The site on small ribosomal subunit protein bS6 from Spirochaetota posed a problem of mixed chemistry. Its strands and neighboring loops exposed hydrophobic side chains among charged ones, so a binder had to cover greasy surface while leaving the charges with water or a partner.

The target sequence was: MRTYEFVSIFNTKEDNYAVGLKAVKELLQKHGVEISSEEDMSDRQLAYPVKKEERGHYHLFVIKAAPESLVKIDEDLKLTPSVLKYLFVKQEK

The starting nanobody, numbered sequentially like the target, was: QLQLVESGGGLVQAGGSMRLSCAASRNIIDFYVGWHRQAPGKQRELVAKILLTATRYADSVKGRFTISRDNTKNTVYLQMNSLKVEDTAVYYCAALDVLEEEEYWGQGTQVTVSS

The predicted pose of the binder on its target:
């Protein structure tokens, strides 16, 4: 189990943030990931368009996960329509 | 390409305060920006980092140091209060572009805390 900072950027149109956030939390739980904390970082203009979207809704998780679980989570995230971009950053001790 | 330039370092007495600045050559609003330090004979360690409004601090500096940003100036600050001799180090600014997954480092600025 290692600690990661997990940045998710959601589509801001309609209910995509709410729907996407629920989907992300469900897939984290499916893979045995513990959410230590989370922060809604609001929507904002992106530095450049991602998947033709000019805005993104940022959300930060601090999670504890087995490194091998991240491979499976990465596969599921790629199939999650509301998620524009994401990044896992291993937390420094 | 991104350039990061640290400034504000120097000599300060223990118990004193100092503010470091990290000026970026362009907009870093989407960057995960942090301060790291390396004391003589030690490994480089994280001091503080900021992404948008979220901040994180090393335990050794929590309550004494504050990271902040001014996006209109493309600058990230580290306010250091109640400085200790143990805070003596070269302080480096680092920025991680979350969208491109690229990391950039400044050249460092020396902070020396005298007793």
């Amino acid at each position: 189990m290692r600690t990661y900072e997990f940045v998710s950027i959601f589509n801001t149109k309609e209910d995509n943030y709410a729907v996407g956030l629920k989907a992300v939390k469900e897939l984290l739980q499916k893979h045995g990931v513990e959410i230590s904390s989370e922060e809604d970082m609001s929507d904002r203009q992106l530095a450049y368009p991602v998947k033709k979207e000019e805005r993104g809704h940022y959300h930060l998780f601090v999670i504890k996960a087995a490194p091998e679980s991240l491979v499976k989570i990465d596969e599921d995230l790629k199939l999650t329509p509301s998620v524009l971009k994401y990044l896992f950053v291993k937390q420094e001790k | 390409q991104l350039q990061l330039v640290e400034s504000g370092g120097g000599l300060v007495q223990a118990g004193g305060s100092m503010r470091l600045s990290c000026a970026a050559s362009r907009n870093i609003i989407d960057f995960y920006v942090g301060w790291h330090r390396q004391a003589p004979g030690k490994q480089r360690e994280l001091v503080a980092k900021i992404l948008l409004t979220a901040t994180r601090y090393a335990d050794s500096v929590k309550g004494r140091f504050t990271i902040s940003r001014d996006n209109t100036k493309n600058t990230v600050y580290l306010q250091m209060n109640s400085l200790k001799v143990e805070d003596t180090a070269v302080y480096y600014c680092a920025a991680l572009d979350v969208l491109e997954e690229e990391e950039y480092w400044g050249q460092g600025t020396q902070v020396t805390v005298s007793s």

All structures and outcomes here were computed, and none came from an assay. A script chose the edits, building each candidate on the best design so far, the incumbent.

The first candidate changed L to Y at position 52 in CDR2, where leucine lay against target M41, R44 and Y58. Versus the incumbent, it was predicted to bind worse. Tyrosine kept R44 and Y58 but lost M41, and binder I29 and L46 lost their contacts too. The ring probably fitted less neatly than an aliphatic chain.

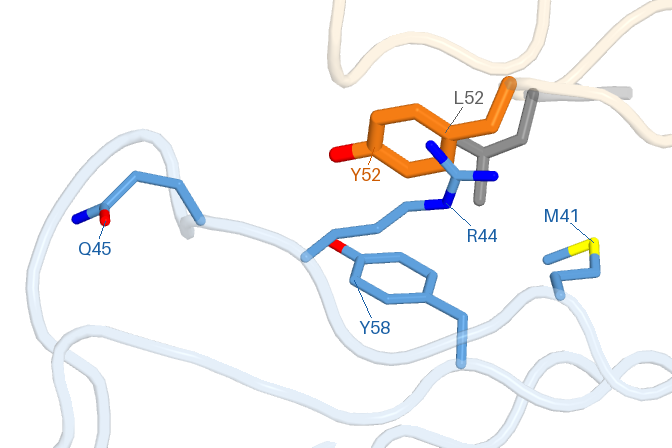
L to Y at position 52 is shown with the old side chain gray, the new one orange, and target M41, R44, Q45 and Y58 blue. Only one of the repeated predictions is pictured each time, with dashes for its possible hydrogen bonds; some don't hold up in repeat predictions, and the text doesn't count them.

L to A at position 52 shortened that same leucine, and modelled binding moved downward. Alanine reached only target R44. Binder D30 gained contacts with target L46 and A47, but these apparently could not replace the lost packing.

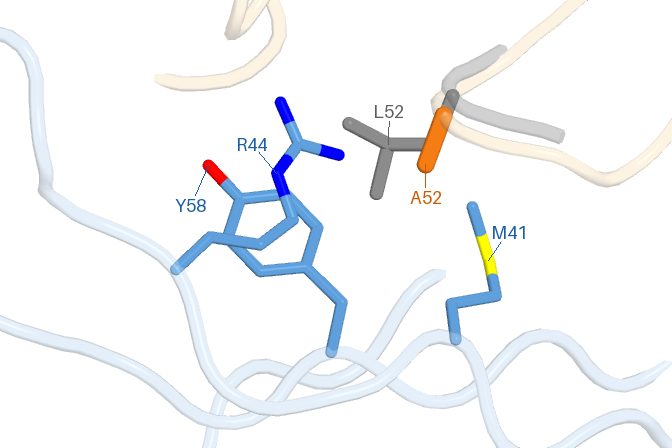
L to A at position 52 is shown with target M41, R44 and Y58.

Next came L to W at position 96, a CDR3 residue resting on target L87. This candidate was expected to associate far less readily than the incumbent. No reliable pose emerged, so crowding by the large indole was only a guess.

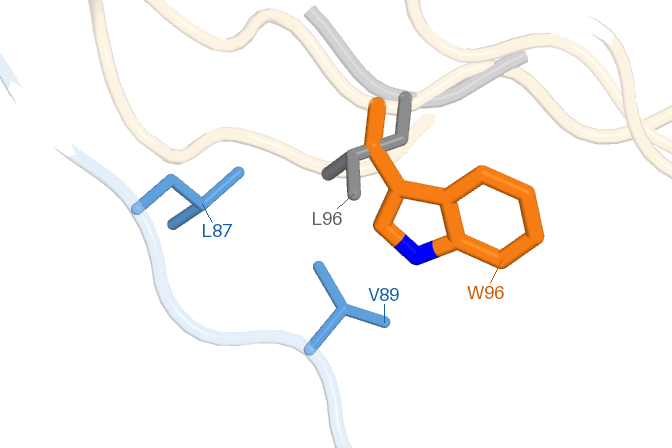
L to W at position 96 appears beside target L87 and V89.

One candidate paired K to H at position 49 in CDR2 with V to F at position 98 in CDR3. The lysine had formed a salt bridge with target E5, and the valine had touched target L87. Predicted binding was far worse, and the complex could not be placed with confidence. Lost charge, added bulk or both might have been responsible.

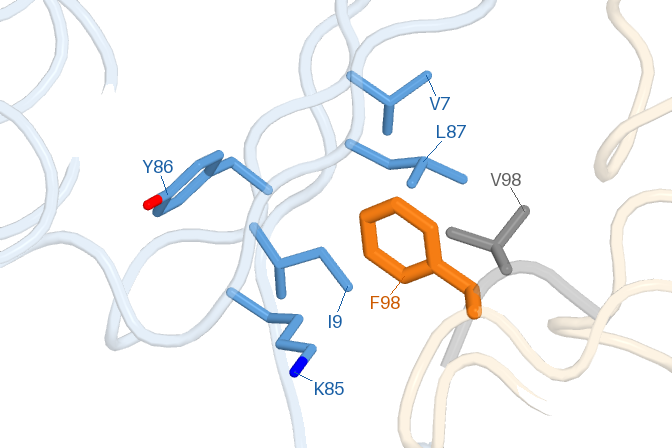
V to F at position 98 appears among target V7, I9, K85, Y86 and L87.

I to L at position 29 altered a CDR1 side chain leaning on target R44. Computed binding stayed about level, and the edit was not kept. Leucine only grazed R44, suggesting that this contact contributed little.

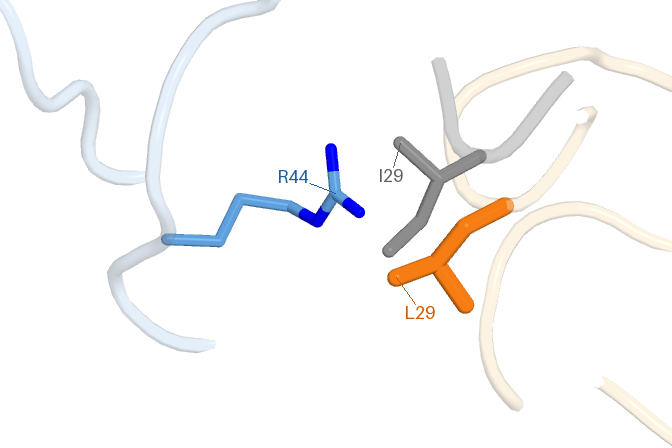
I to L at position 29 is shown beside target R44.

L to G at position 52 removed the side chain that met target M41, R44 and Y58. The candidate was predicted to associate less readily and had no dependable pose. Glycine offered no side-chain packing and may also have loosened the loop.

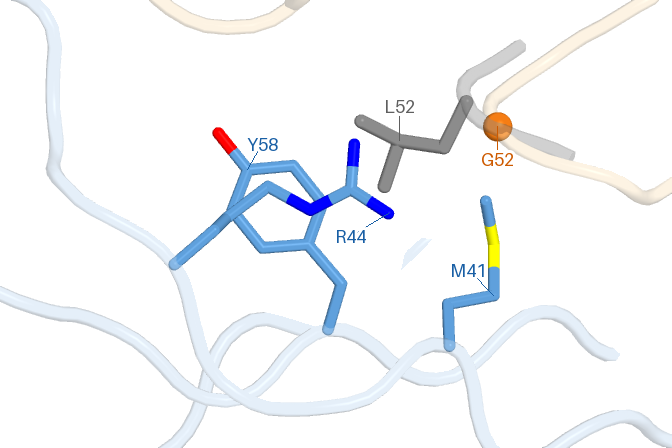
L to G at position 52 appears with target M41, R44 and Y58.

Y to W at position 32 replaced a CDR1 tyrosine that lay against target E5 and hydrogen-bonded to it. In the model, the candidate bound about as well as the incumbent, which stayed. Tryptophan touched target E5 and L60 without that hydrogen bond, and binder E101 lost its salt bridge to target K85. Extra packing may have offset the polar losses.

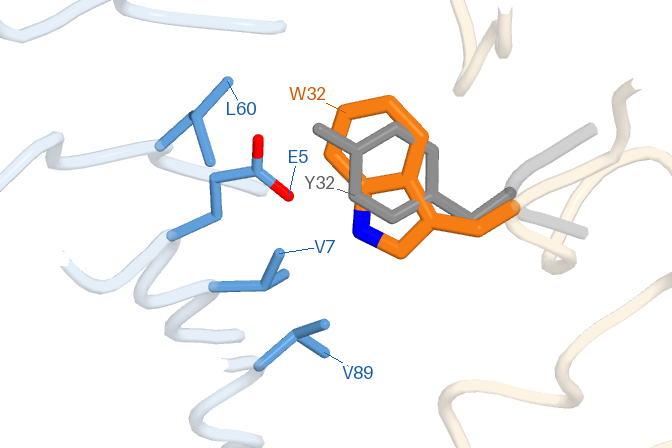
Y to W at position 32 is shown with target E5, V7, L60 and V89.

L to I at position 52 came together with E to L at position 100 in CDR3. The old leucine had contacted target M41, R44 and Y58, while the glutamate had touched and hydrogen-bonded to target Y48. Predicted binding rose sharply, and both edits entered the incumbent. I52 kept all three partners, and L100 lay against Y48 with a hydrogen bond from its own backbone, though binder I29 left target R44. A nonpolar neighbor may have suited the Y48 ring, or isoleucine may have fitted more snugly, but neither edit was tested alone.

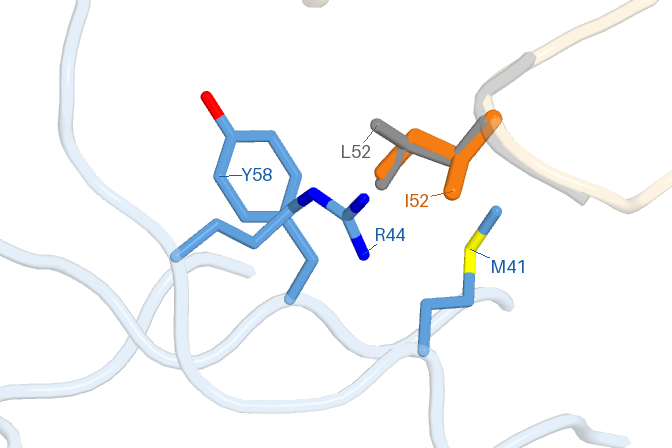
L to I at position 52 appears with target M41, R44 and Y58.

L to I at position 99 changed a CDR3 residue nestled against target L46, Y48 and V50, with its backbone hydrogen-bonded to target K85. The candidate was expected to associate more readily and became the incumbent. Its contacts were unchanged and did not explain the gain, although branching nearer the backbone might have steadied the loop.

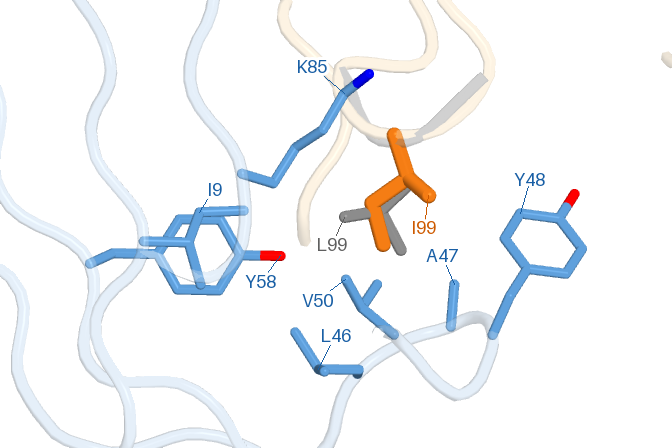
L to I at position 99 is shown amid target residues including L46, Y48, V50 and K85.

T to S at position 53 took a methyl group from a CDR2 residue hydrogen-bonded to target E39. Predicted binding was about equal, so threonine stayed. Serine made the same bond, suggesting that the hydroxyl was the useful part.

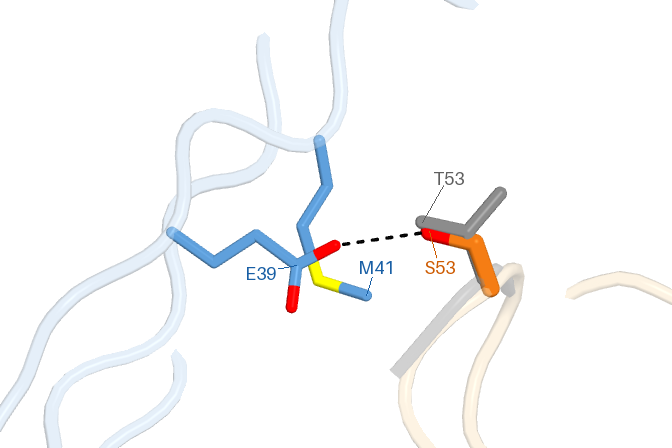
T to S at position 53 appears beside target E39 and M41.

Y to R at position 32 put a positive charge in place of the ring contacting target E5. Modelled binding fell steeply. The nanobody adopted a different pose, in which arginine found no lasting partner. A nearby acid apparently did not make a flexible cation a substitute for an aromatic ring.

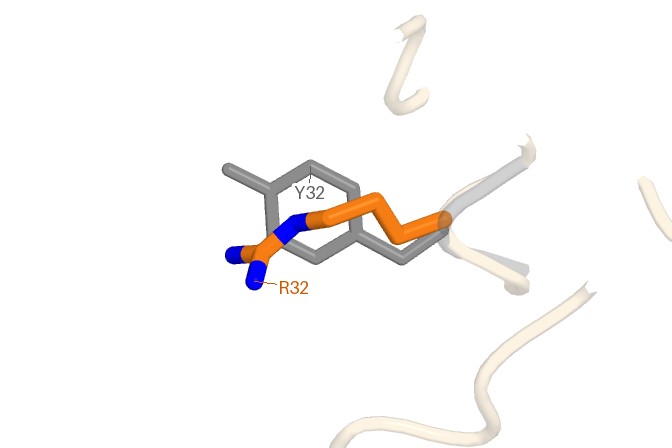
Y to R at position 32 is shown with the old binder laid onto the new pose and no target residue close enough to draw.

V to Q at position 98 replaced a valine that now touched both V7 and L87 of the target. The candidate was predicted to associate far less readily. The pose changed and glutamine only brushed L87, plausibly because a longer, polar side chain was costly to bury in this hydrophobic spot.

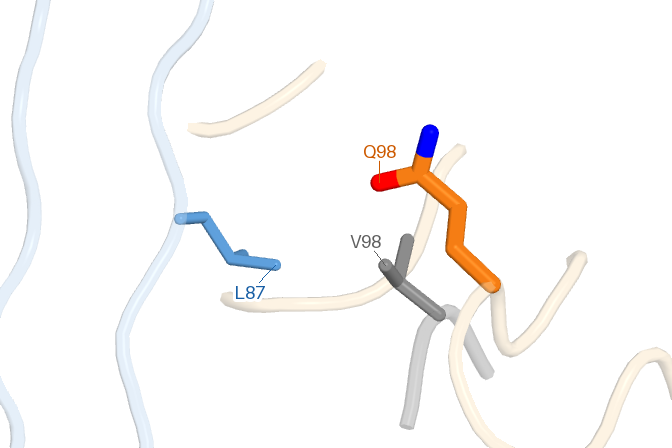
V to Q at position 98 appears near target L87, with the old binder laid onto the new pose.

Y to K at position 32 was combined with V to W at position 98, replacing partners of target E5 and of target V7 and L87, respectively. Computed binding was far worse than the incumbent's, with no trustworthy pose. Both edits resembled earlier unfavorable ones, but their effects could not be separated.

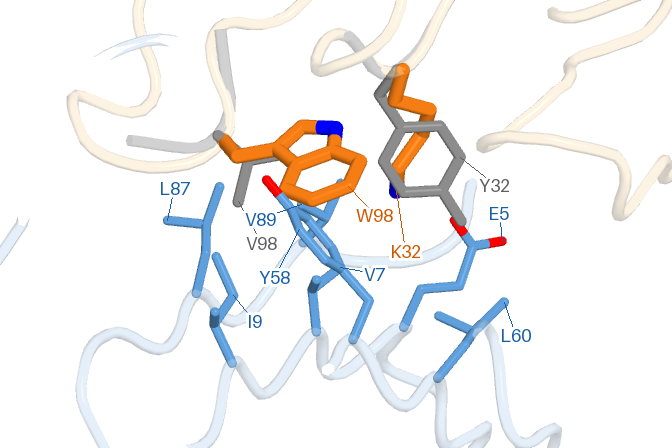
Y to K at position 32 and V to W at position 98 are laid onto the earlier pose, near target residues including E5, V7 and L87.

Another candidate joined R to T at position 26 in CDR1 with E to F at position 101 in CDR3. The arginine had hydrogen-bonded to target Y48, while the glutamate had touched target L87 and formed a salt bridge with target K85. Predicted binding dropped a long way. In an altered pose, T26 skimmed target A47 and F101 held no steady contact. Losing either polar interaction could have mattered.

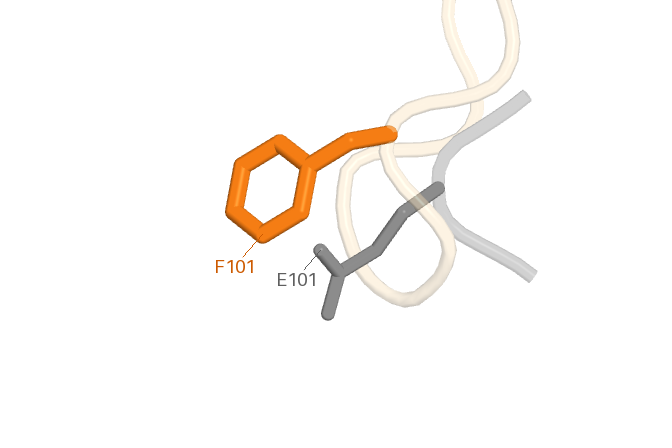
E to F at position 101 is shown with the old binder laid onto the new pose and no target residue within drawing range.

V to Y at position 98 introduced a phenol where valine met target V7 and L87. This candidate was expected to associate much less readily. Its pose was uncertain, leaving excess bulk a reasonable but unconfirmed explanation.

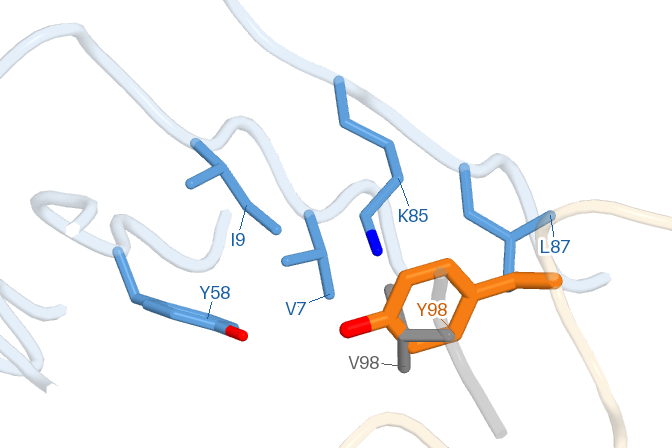
V to Y at position 98 appears among target V7, I9, Y58, K85 and L87.

D to Y at position 97 and I to Y at position 99 were made together in CDR3. The aspartate had hydrogen-bonded to target Y48, and the isoleucine had covered target L46, Y48 and V50. The candidate was predicted to bind far worse. Y97 rested on Y48 without the hydrogen bond, while Y99 lay against target K85 and L87 and lost its backbone bond. Binder Y32, L46 and R56 also lost packing, so one or both rings may have disturbed the wider fit.

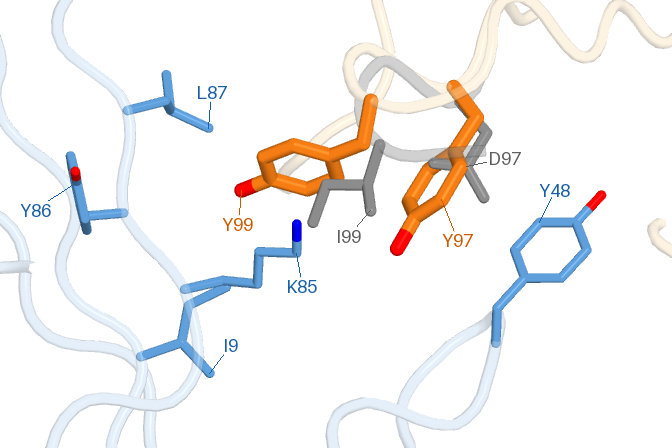
D to Y at position 97 and I to Y at position 99 appear near target Y48, K85 and L87, with the old binder laid onto the new pose.

A to Y at position 54 enlarged a CDR2 residue that scarcely reached target E39, M41 and L60. Modelled binding moved upward, and this candidate became the incumbent. Tyrosine lay against target E5 and L60 and hydrogen-bonded to E5. It probably filled unused space, with a ring for the leucine and a hydroxyl for the carboxylate.

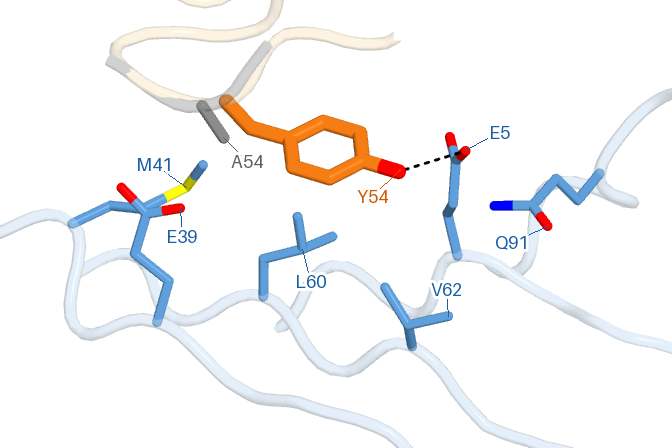
A to Y at position 54 is shown amid target residues including E5, E39, M41 and L60.

V to Y at position 98 was then tried on this incumbent, where valine still touched target V7 and L87. The candidate was predicted to associate far less readily. Tyrosine contacted target V7, Y86 and L87 and hydrogen-bonded to the backbones of V7 and L87, while binder R56 gained a salt bridge to target E5. However, binder Y32 and L51 both lost V7. The ring seemed to have gained its contacts at the expense of its neighbors' fit.

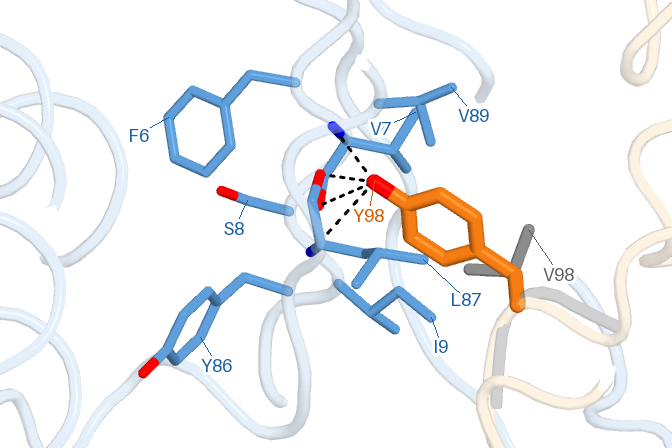
V to Y at position 98 appears amid target residues including V7, Y86 and L87.

I to G at position 52 removed the isoleucine side chain from target M41, R44 and Y58. Versus the incumbent, computed binding was far worse. Glycine made only glancing contact with M41, binder Y32 lost target V7, and binder I99 lost target L46. This side chain thus appeared to help seat the other loops as well.

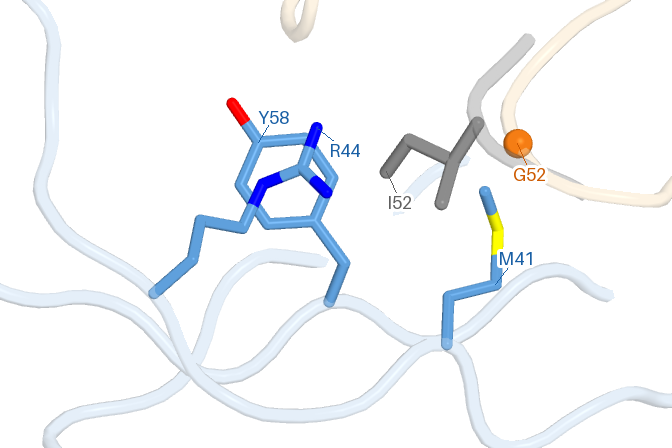
I to G at position 52 is shown with target M41, R44 and Y58.

The best design overall carried L to I at position 52, A to Y at position 54, L to I at position 99 and E to L at position 100. It was predicted to bind far better than the start, with a confidently modelled interface.

Its sequence was: QLQLVESGGGLVQAGGSMRLSCAASRNIIDFYVGWHRQAPGKQRELVAKILITYTRYADSVKGRFTISRDNTKNTVYLQMNSLKVEDTAVYYCAALDVILEEEYWGQGTQVTVSS

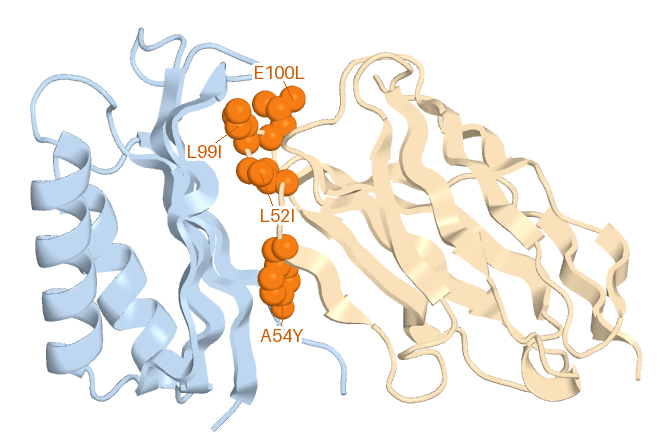
The whole final complex is shown with the target pale blue, the binder pale orange, and side chains that differ from the start as orange spheres.

Taken together, the predictions favored branched aliphatic side chains on the target's hydrophobic patches: binder I52 against M41, R44 and Y58, binder L96 and V98 around L87, and binder I99 against L46, Y48 and V50. Binder L100 on target Y48 was supported only in combination with I52. Aromatics suited positions 32 and 54 near target E5, and either small hydroxyl residue served at position 53 opposite target E39. The favored design also kept salt bridges from binder K49 and E101 to target E5 and K85, and hydrogen bonds from binder R26 and D97 to target Y48, though these residues were changed only in paired edits. The predictions argued against shrinking position 52, putting a cation at 32, using a larger or polar residue at 98, and placing rings at 52, at 96, or at 97 and 99 together.